The starting design was an antibody Fv set against a largely helical face of a nucleotidyltransferase substrate binding protein from Pasteurellaceae.

Target: MEQQDIRWKQRFENYQHAVAYLKDDVEKYADTDLDIIKKGIIQSFEIAHELAWKVMQDYLKYQGLLDANGPRNVTRIAFQYELIFEGHHWMEMLNSRNMTVHTYDAQILLKEFEKIVHIYLPLFLALEKRMMELWQKSLD

Starting Fv: VH: EVQLVESGGGLVQPGGSLRLSCAASGLTISDYRMRWVRQAPGKGLEWVSLISTEGRTFYADSVKGRFIISRHNSKNILYLQMNSLRAEDTAVYFCARIGSVFGLDVWGQGTAVTVSA VL: DIQLTQSPSFLSASVGDRVTITCRASQGIYKALAWYQQKPGRAPKLLIYAASILESGVPSRFSGSGSGTVFTLTISSLQPEDFATYYCQQSYSRSVTFGQGTKLEIK

Predicted starting complex, target first:
Amino acid sequence: MEQQDIRWKQRFENYQHAVAYLKDDVEKYADTDLDIIKKGIIQSFEIAHELAWKVMQDYLKYQGLLDANGPRNVTRIAFQYELIFEGHHWMEMLNSRNMTVHTYDAQILLKEFEKIVHIYLPLFLALEKRMMELWQKSLD
Amino acid sequence: EVQLVESGGGLVQPGGSLRLSCAASGLTISDYRMRWVRQAPGKGLEWVSLISTEGRTFYADSVKGRFIISRHNSKNILYLQMNSLRAEDTAVYFCARIGSVFGLDVWGQGTAVTVSA
Amino acid sequence: DIQLTQSPSFLSASVGDRVTITCRASQGIYKALAWYQQKPGRAPKLLIYAASILESGVPSRFSGSGSGTVFTLTISSLQPEDFATYYCQQSYSRSVTFGQGTKLEIK
């Protein structure tokens, strides 16, 4: 087993834990009216997204794709390489990731929270499934 | 094993009241969003009520003002108080857990409510 | 309210057949759709959530696809235990709604 193959698999395990935490909080608190809880879930989303694009980067570089650098470019290549689908929603995550750091608008907070709940968490679960399939294939 | 068991169904006259219970084992109901869902004889599924982990309550328009969802956390029981019952409330009532990205992943076997003169 | 319309309402098929059931939403719901199987006298059983994710313990012959307004449930090779009524359910709004059901019968 090559050192680079171990790297994406180790990062993937951290991704799985981050997605599990986000999933649990979203399922528990989707009906919350507390902004502090929404902000916490947005932060958990940011952590999961950071790990998502880094898992994709590690895997793409393991496959020899040396231009897989930076979250936007990694996302574009991951879509082309069929690691992910719905590329426009994955690109939108980059905007959502930075929004709450720069603004304290309750309307924006609610909109971003709803996107995480209805759009982004399912996309993280789809990537998790895809990467598990690739992990299993690597054992063959 | 995770289980939900409903009880308290029966025959009741229009205008009457009935209290359904849902006893949970293998899960703590206050950790989850919980629903009541009903199914009239030979018909499809209809949501009735929801209680959030924070205790916020929500109702279908058809039952709003007549039904009250609640829970007793230390007993691990979910309740549905049904008042001013009507013939159209006749159904099997299920309690269910909201899990798997809002899918209802745990259901009880249901308790039958019949509203007739 | 978000209306879900299933087609067909009734389906007759043989063991081994490939079966597809469609659910159409009255507005966009992204991927907030679940599929359930219900046998007579029993509670519904969750098969698929988030449009395409298989619930744990559900056989791999079940699959779901779609986003937005049109969703499908597919059974790739029908088994005797699959004859049941199938429901879709949207969870995009708190006021969840179910499709009217598709009854799958033995031909």
């Amino acid at each position: 087993m090559e050192q680079q193959d171990i790297r994406w698999k180790q990062r993937f395990e951290n991704y799985q834990h981050a997605v599990a935490y986000l999933k649990d909080d979203v399922e528990k608190y989707a009906d919350t009216d507390l902004d502090i809880i929404k902000k916490g879930i947005i932060q958990s989303f940011e952590i999961a997204h950071e790990l998502a694009w880094k898992v994709m980067q590690d895997y793409l570089k393991y496959q020899g794709l040396l231009d897989a650098n930076g979250p936007r470019n990694v996302t574009r290549i991951a879509f082309q390489y069929e690691l992910i689908f719905e590329g426009h929603h994955w690109m939108e995550m980059l905007n959502s990731r930075n929004m709450t750091v720069h603004t304290y608008d309750a309307q924006i907070l609610l909109k971003e929270f709803e996107k995480i709940v209805h759009i982004y968490l399912p996309l993280f679960l789809a990537l998790e499934k895809r990467m598990m399939e690739l992990w299993q294939k690597s054992l063959d | 094993e995770v289980q939900l068991v409903e009880s308290g169904g029966g025959l009741v006259q229009p205008g009457g009241s009935l209290r359904l219970s849902c006893a949970a084992s293998g899960l703590t109901i206050s950790d989850y969003r919980m629903r009541w869902v009903r199914q009239a004889p030979g018909k499809g599924l209809e949501w009735v009520s929801l209680i959030s982990t924070e205790g916020r309550t929500f109702y279908a328009d058809s039952v709003k003002g007549r039904f009250i969802i609640s829970r007793h956390n230390s007993k691990n029981i979910l309740y549905l108080q049904m008042n001013s019952l009507r013939a159209e409330d006749t159904a099997v009532y299920f309690c269910a857990r909201i899990g798997s990205v809002f899918g209802l992943d745990v259901w009880g076997q249901g308790t039958a409510v019949t509203v007739s003169a | 309210d978000i209306q879900l319309t299933q087609s067909p309402s009734f389906l007759s098929a043989s063991v081994g057949d490939r079966v597809t059931i469609t659910c159409r939403a009255s507005q966009g719901i992204y991927k907030a759709l679940a599929w359930y199987q219900q046998k007579p006298g029993r509670a519904p059983k969750l098969l698929i959530y988030a449009a395409s994710i298989l619930e744990s313990g559900v056989p791999s012959r079940f699959s779901g696809s779609g986003s937005g307004t049109v969703f499908t449930l597919t059974i790739s090779s029908l088994q005797p235990e699959d004859f049941a009524t199938y429901y879709c359910q949207q969870s995009y709004s708190r006021s969840v709604t179910f499709g009217q059901g598709t009854k799958l019968e033995i031909k």

VH gripped the target around Glu27 to Asp33, where a helix gives way to an acidic loop, while VL lay along the helix bearing target His118 and Pro122. Numbering is sequential along each chain, and binder residues are labelled VH or VL. All structures and outcomes here came from computation, not from an assay.

## Round 1: VH Ser52

VH Ser52→Ala, in CDR-H2, was computed to be unfavorable. Both side chains only grazed target Asp31, but nearby VH Glu54 lost its hydrogen bond to target Thr32. The serine hydroxyl may have helped position the binder loop.

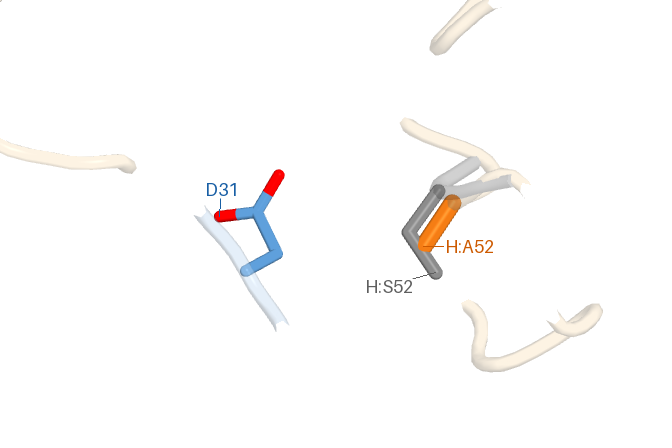
VH Ser52→Ala beside target Asp31, with the old side chain gray, the new one orange and the target blue. Dashes in these pictures mark polar contacts in a single prediction; a bond that most other predictions lack is treated as absent in the text.

## Round 2: VH Leu50 and Glu54

VH Leu50→Val/Glu54→Ile, both in CDR-H2, was predicted to weaken binding greatly. The leucine had skimmed target Asp31, and the glutamate had touched target Tyr29 and hydrogen-bonded to Thr32, a bond isoleucine's side chain cannot make. The variant could not be placed reliably, leaving the cause uncertain.

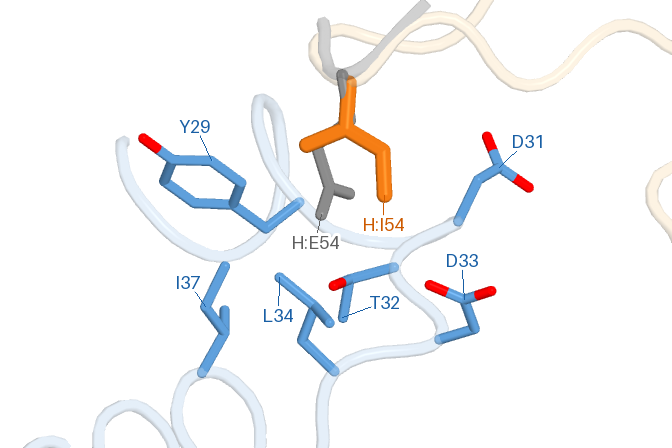
VH Glu54→Ile overlaid on the earlier pose, near target Tyr29, Thr32 and Asp33.

## Round 3: VH Phe102 and VL Ala32

Predicted affinity increased with VH Phe102→Ile/VL Ala32→Ser, making this the incumbent, the design to beat. In CDR-H3, phenylalanine had rested against target Val26, Ala30, Val117 and His118, whereas isoleucine only brushed the last two. In CDR-L1, serine turned a marginal contact with target His118 into a hydrogen bond. That bond may have offset the lost packing, but neither replacement was tested alone.

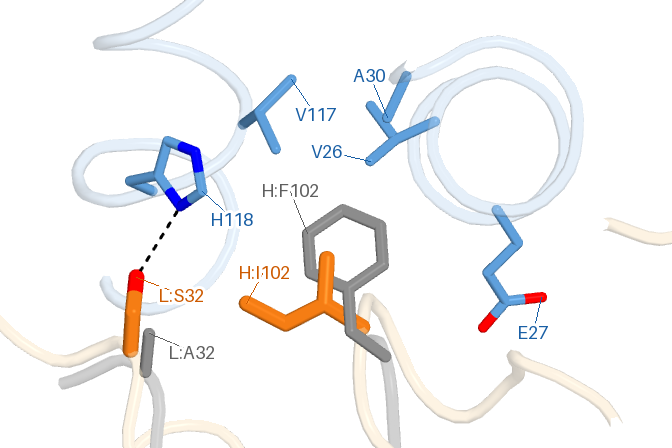
VH Phe102→Ile/VL Ala32→Ser near target Val26, Ala30, Val117 and His118.

## Round 4: VL Lys31

VL Lys31→Thr, in CDR-L1, left predicted affinity about unchanged, and lysine stayed. Threonine gave up a salt bridge to target Glu86 and packing against Leu123, and scarcely reached Pro122. The charge pair was apparently dispensable, as is common where water competes for both partners.

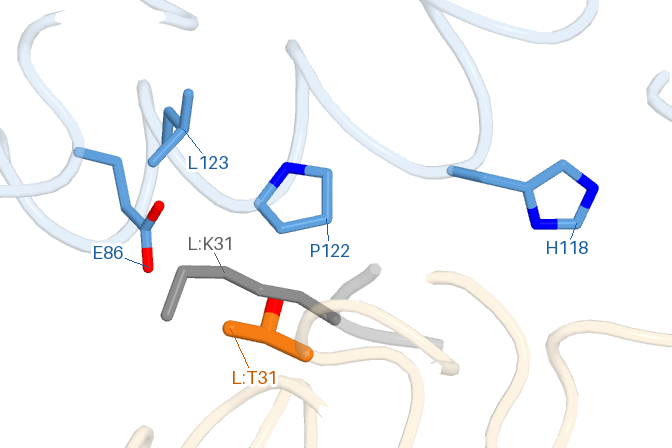
VL Lys31→Thr near target Glu86, Pro122 and Leu123.

## Round 5: VL Lys31 again

VL Lys31→Tyr was favored by the calculation and joined the incumbent. Tyrosine exchanged the salt bridge for a hydrogen bond to target Glu86, kept the packing against Pro122 and Leu123, and added Ile119. A ring tipped with a hydroxyl seemed to suit this hydrophobic patch with its acidic edge.

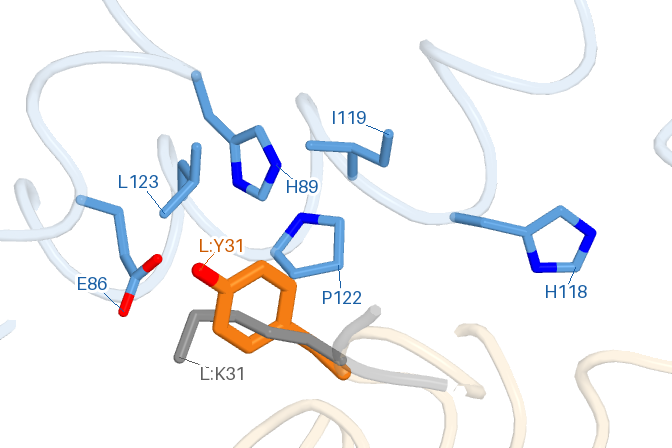
VL Lys31→Tyr among target Glu86, Ile119, Pro122 and Leu123.

## Round 6: VH Thr53 and Gly99

The calculation disfavored VH Thr53→Ala/Gly99→Arg. In CDR-H2, alanine lost threonine's hydrogen bond to the backbone of target Lys28. In CDR-H3, arginine formed a salt bridge with target Glu27 but approached the positive Lys23, and VH Val101 lost its backbone hydrogen bond to that glutamate. The broken bonds and repulsion plausibly outweighed the new bridge.

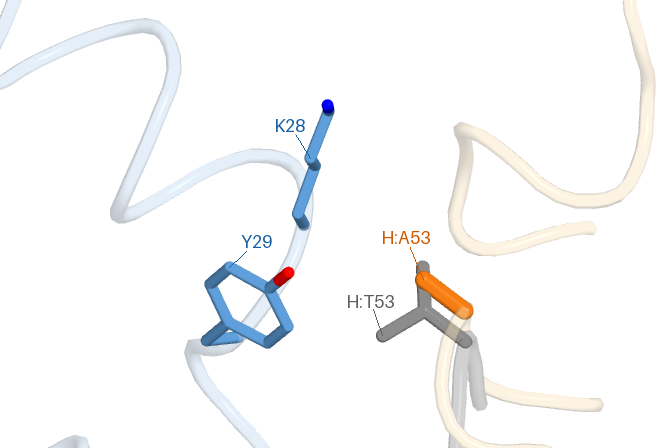
VH Thr53→Ala beside target Lys28 and Tyr29.

## Round 7: VH Leu50 and VL Tyr49

With VH Leu50→Pro/VL Tyr49→Lys, predicted affinity decreased sharply. The framework tyrosine had leaned on target Lys23, but neither new residue kept a stable contact, and VH Arg33 lost its salt bridge to target Asp31. Proline may have distorted its strand, and the new lysine may have been repelled by the target's.

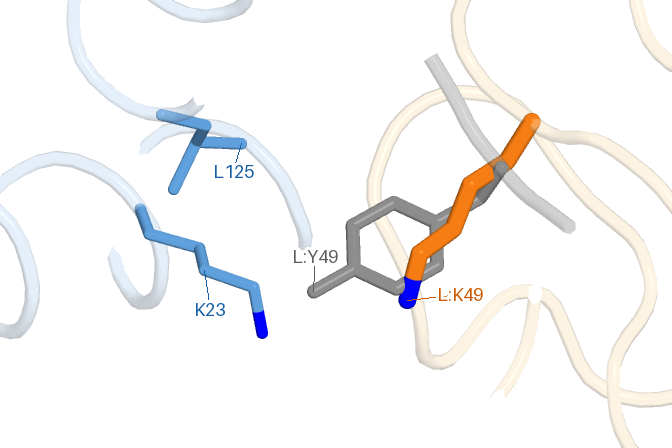
VL Tyr49→Lys near target Lys23 and Leu125.

## Round 8: VH Arg56

VH Arg56→His, in CDR-H2, was computed to be roughly neutral and was not kept. Both residues lay against target Asp33. Histidine hydrogen-bonded to it instead of to the backbone of target Asp31, apparently an even trade.

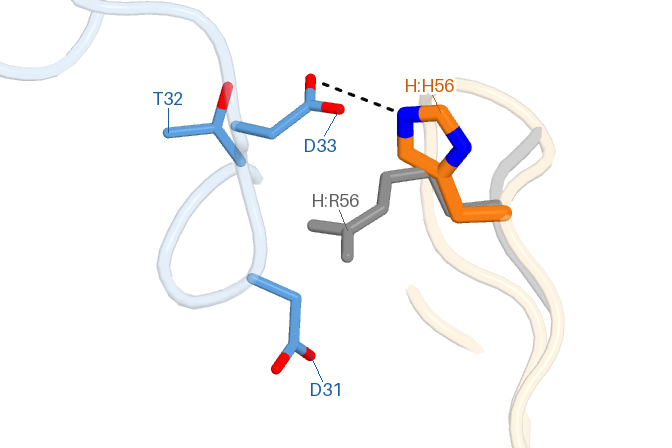
VH Arg56→His beside target Asp31, Thr32 and Asp33.

## Round 9: VL Tyr92

VL Tyr92→Ala, in CDR-L3, made little difference to predicted affinity, so the incumbent stood. Removing the ring nearly erased this position's contact with target His118, suggesting that the packing contributed little.

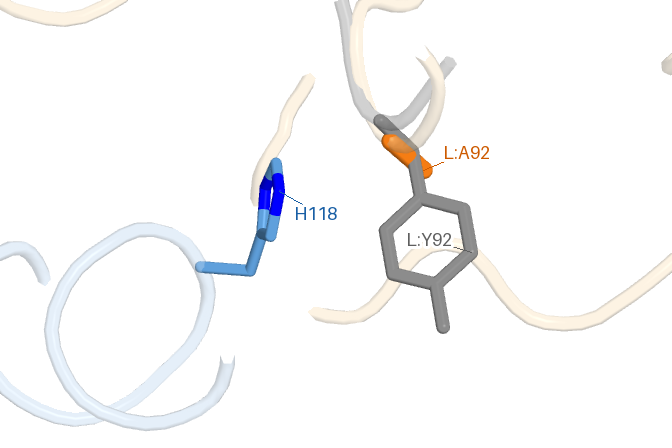
VL Tyr92→Ala beside target His118.

## Round 10: VH Phe58 and VL Ile53

VH Phe58→Ala/VL Ile53→Tyr was predicted to weaken binding. In CDR-L2, tyrosine kept isoleucine's contact with target Leu125 and added hydrogen bonds to the backbone of Pro122 and Ala126. In CDR-H2, however, alanine lost a light touch on target Asp31, whose salt bridge with VL Arg94 also disappeared. Losses at the acidic loop may have outweighed gains on the helix.

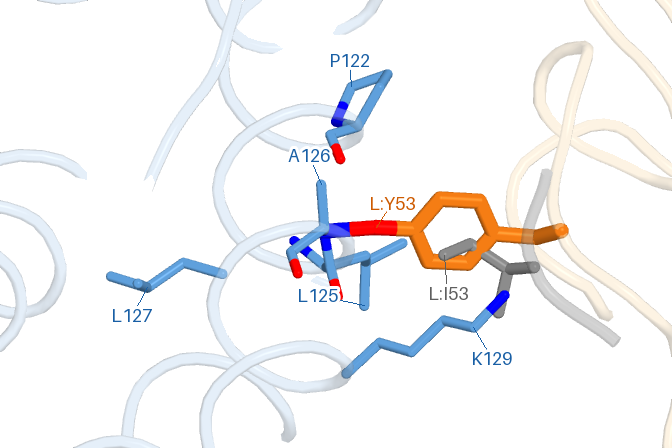
VL Ile53→Tyr near target Pro122, Leu125 and Ala126.

## Round 11: VL Tyr30

The calculation was indifferent to VL Tyr30→Phe, in CDR-L1, and tyrosine remained. Phenylalanine kept contact with target His89 and Ile119 and added Glu86 and Leu123. Neighboring contacts slipped, including the hydrogen bond from VL Ser32 to target His118, perhaps cancelling the gain.

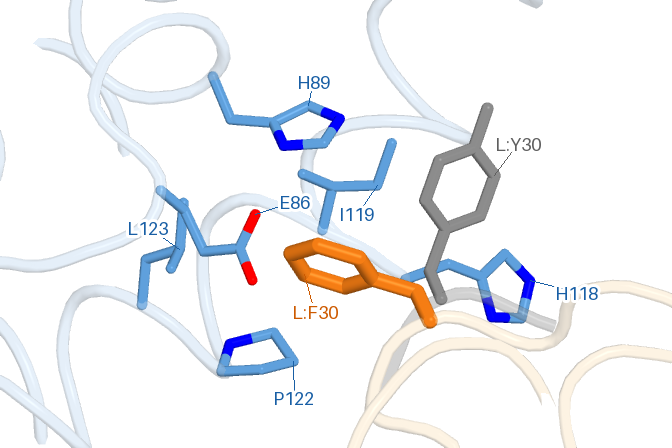
VL Tyr30→Phe among target Glu86, His89, Ile119 and Leu123.

## Round 12: VH Thr53 and VL Tyr92

VH Thr53→Asp/VL Tyr92→Thr was computed to be strongly unfavorable. Aspartate lost the hydrogen bond and packing at target Lys28 and settled against Tyr29. The VL replacement swapped packing against target His118 for a hydrogen bond from its own backbone. Since removing that ring had been tolerated, aspartate was the likelier cause, though it was not isolated.

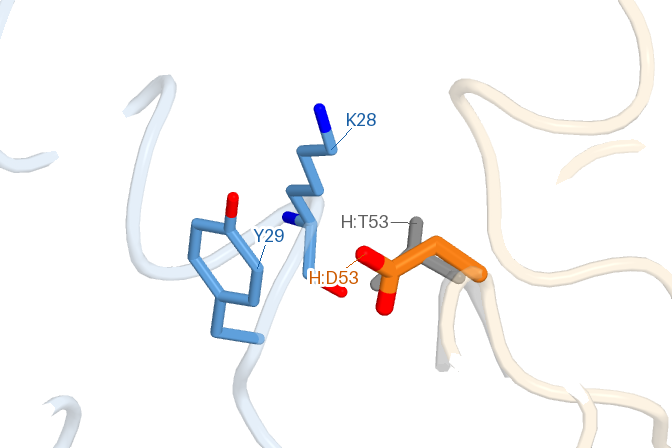
VH Thr53→Asp beside target Lys28 and Tyr29.

## Round 13: VH Thr53 and VL Ile53

Predicted affinity held about level with VH Thr53→Arg/VL Ile53→Gln, and neither was carried forward. Arginine lost the bond to the target Lys28 backbone and brought like charges together, but a hydrogen bond to target Tyr29 may have compensated. Glutamine rested on target Leu125, as isoleucine had.

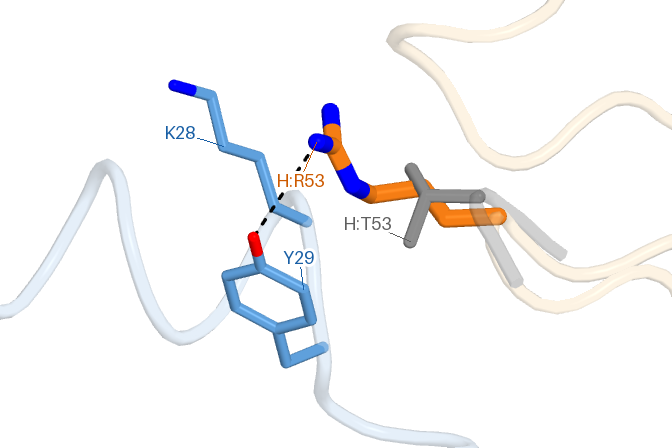
VH Thr53→Arg beside target Lys28 and Tyr29.

## Round 14: VH Thr53 and Gly99 again

VH Thr53→Ser/Gly99→Ile was disfavored by the calculation. Serine preserved the contacts with target Lys28, and isoleucine pressed against Glu27. As in round 6, VH Val101 lost its backbone hydrogen bond to target Glu27, suggesting that bulk in place of glycine displaced CDR-H3.

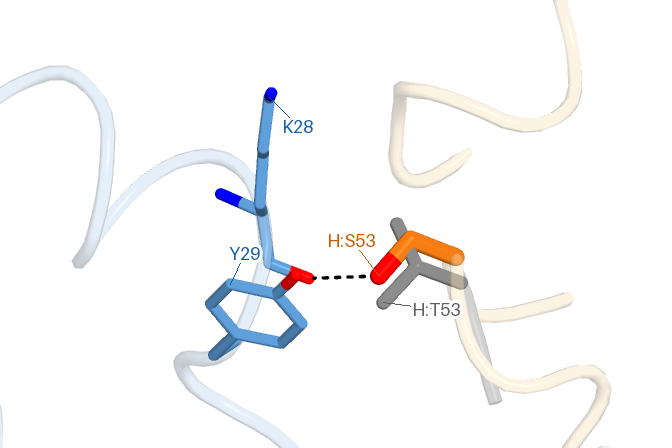
VH Thr53→Ser beside target Lys28 and Tyr29.

## Round 15: VH Ile98 and Ser100

VH Ile98→Val/Ser100→Gly, in CDR-H3, was predicted to strengthen binding, and both were kept. Valine, like isoleucine, hardly met target Glu27. Serine had only skimmed target Lys23 and Glu27 in the incumbent, whereas glycine's backbone hydrogen-bonded to the glutamate. Smaller residues may have let the loop settle, though their separate effects were unknown.

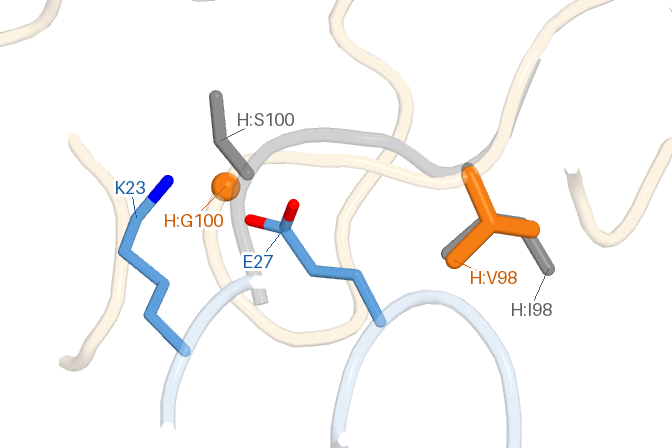
VH Ile98→Val/Ser100→Gly near target Lys23 and Glu27.

## What the target wants

The best design combined VH Ile98→Val/Ser100→Gly/Phe102→Ile with VL Lys31→Tyr/Ala32→Ser. Its interface was modelled with confidence, and its predicted affinity was far above the starting design's.

Final Fv: VH: EVQLVESGGGLVQPGGSLRLSCAASGLTISDYRMRWVRQAPGKGLEWVSLISTEGRTFYADSVKGRFIISRHNSKNILYLQMNSLRAEDTAVYFCARVGGVIGLDVWGQGTAVTVSA VL: DIQLTQSPSFLSASVGDRVTITCRASQGIYYSLAWYQQKPGRAPKLLIYAASILESGVPSRFSGSGSGTVFTLTISSLQPEDFATYYCQQSYSRSVTFGQGTKLEIK

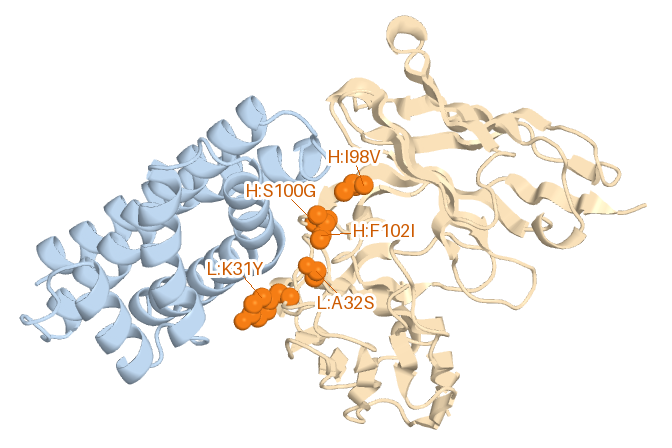
The final complex, with the target pale blue, the binder pale orange and the changed side chains as orange spheres.

The predictions favor a compact CDR-H3 that offers its backbone to target Glu27, with glycines at VH 99 and 100 and aliphatic residues at VH 101 and 102 facing target Leu121 and Val117. They favor keeping polar partners in and around the acidic loop: VH Arg33 and VL Arg94 for target Asp31, VH Thr53 for the target Lys28 backbone, and VH Glu54 for target Thr32. On the helical patch, they favor tyrosine at VL 31, spanning target Glu86 and the hydrophobic residues nearby, and a small hydrogen-bonding residue at VL 32 for target His118, although that was tested only in a pair.

VH 56 and VL 30 and 92 showed some tolerance. The predictions argue against removing the VH Ser52 hydroxyl and, less certainly because the replacements were paired, against bulk at VH 99, proline at VH 50, aspartate at VH 53, isoleucine at VH 54 and lysine at VL 49. New contacts did not pay off in the calculation when existing bonds to target Glu27 or Asp31 were lost along the way.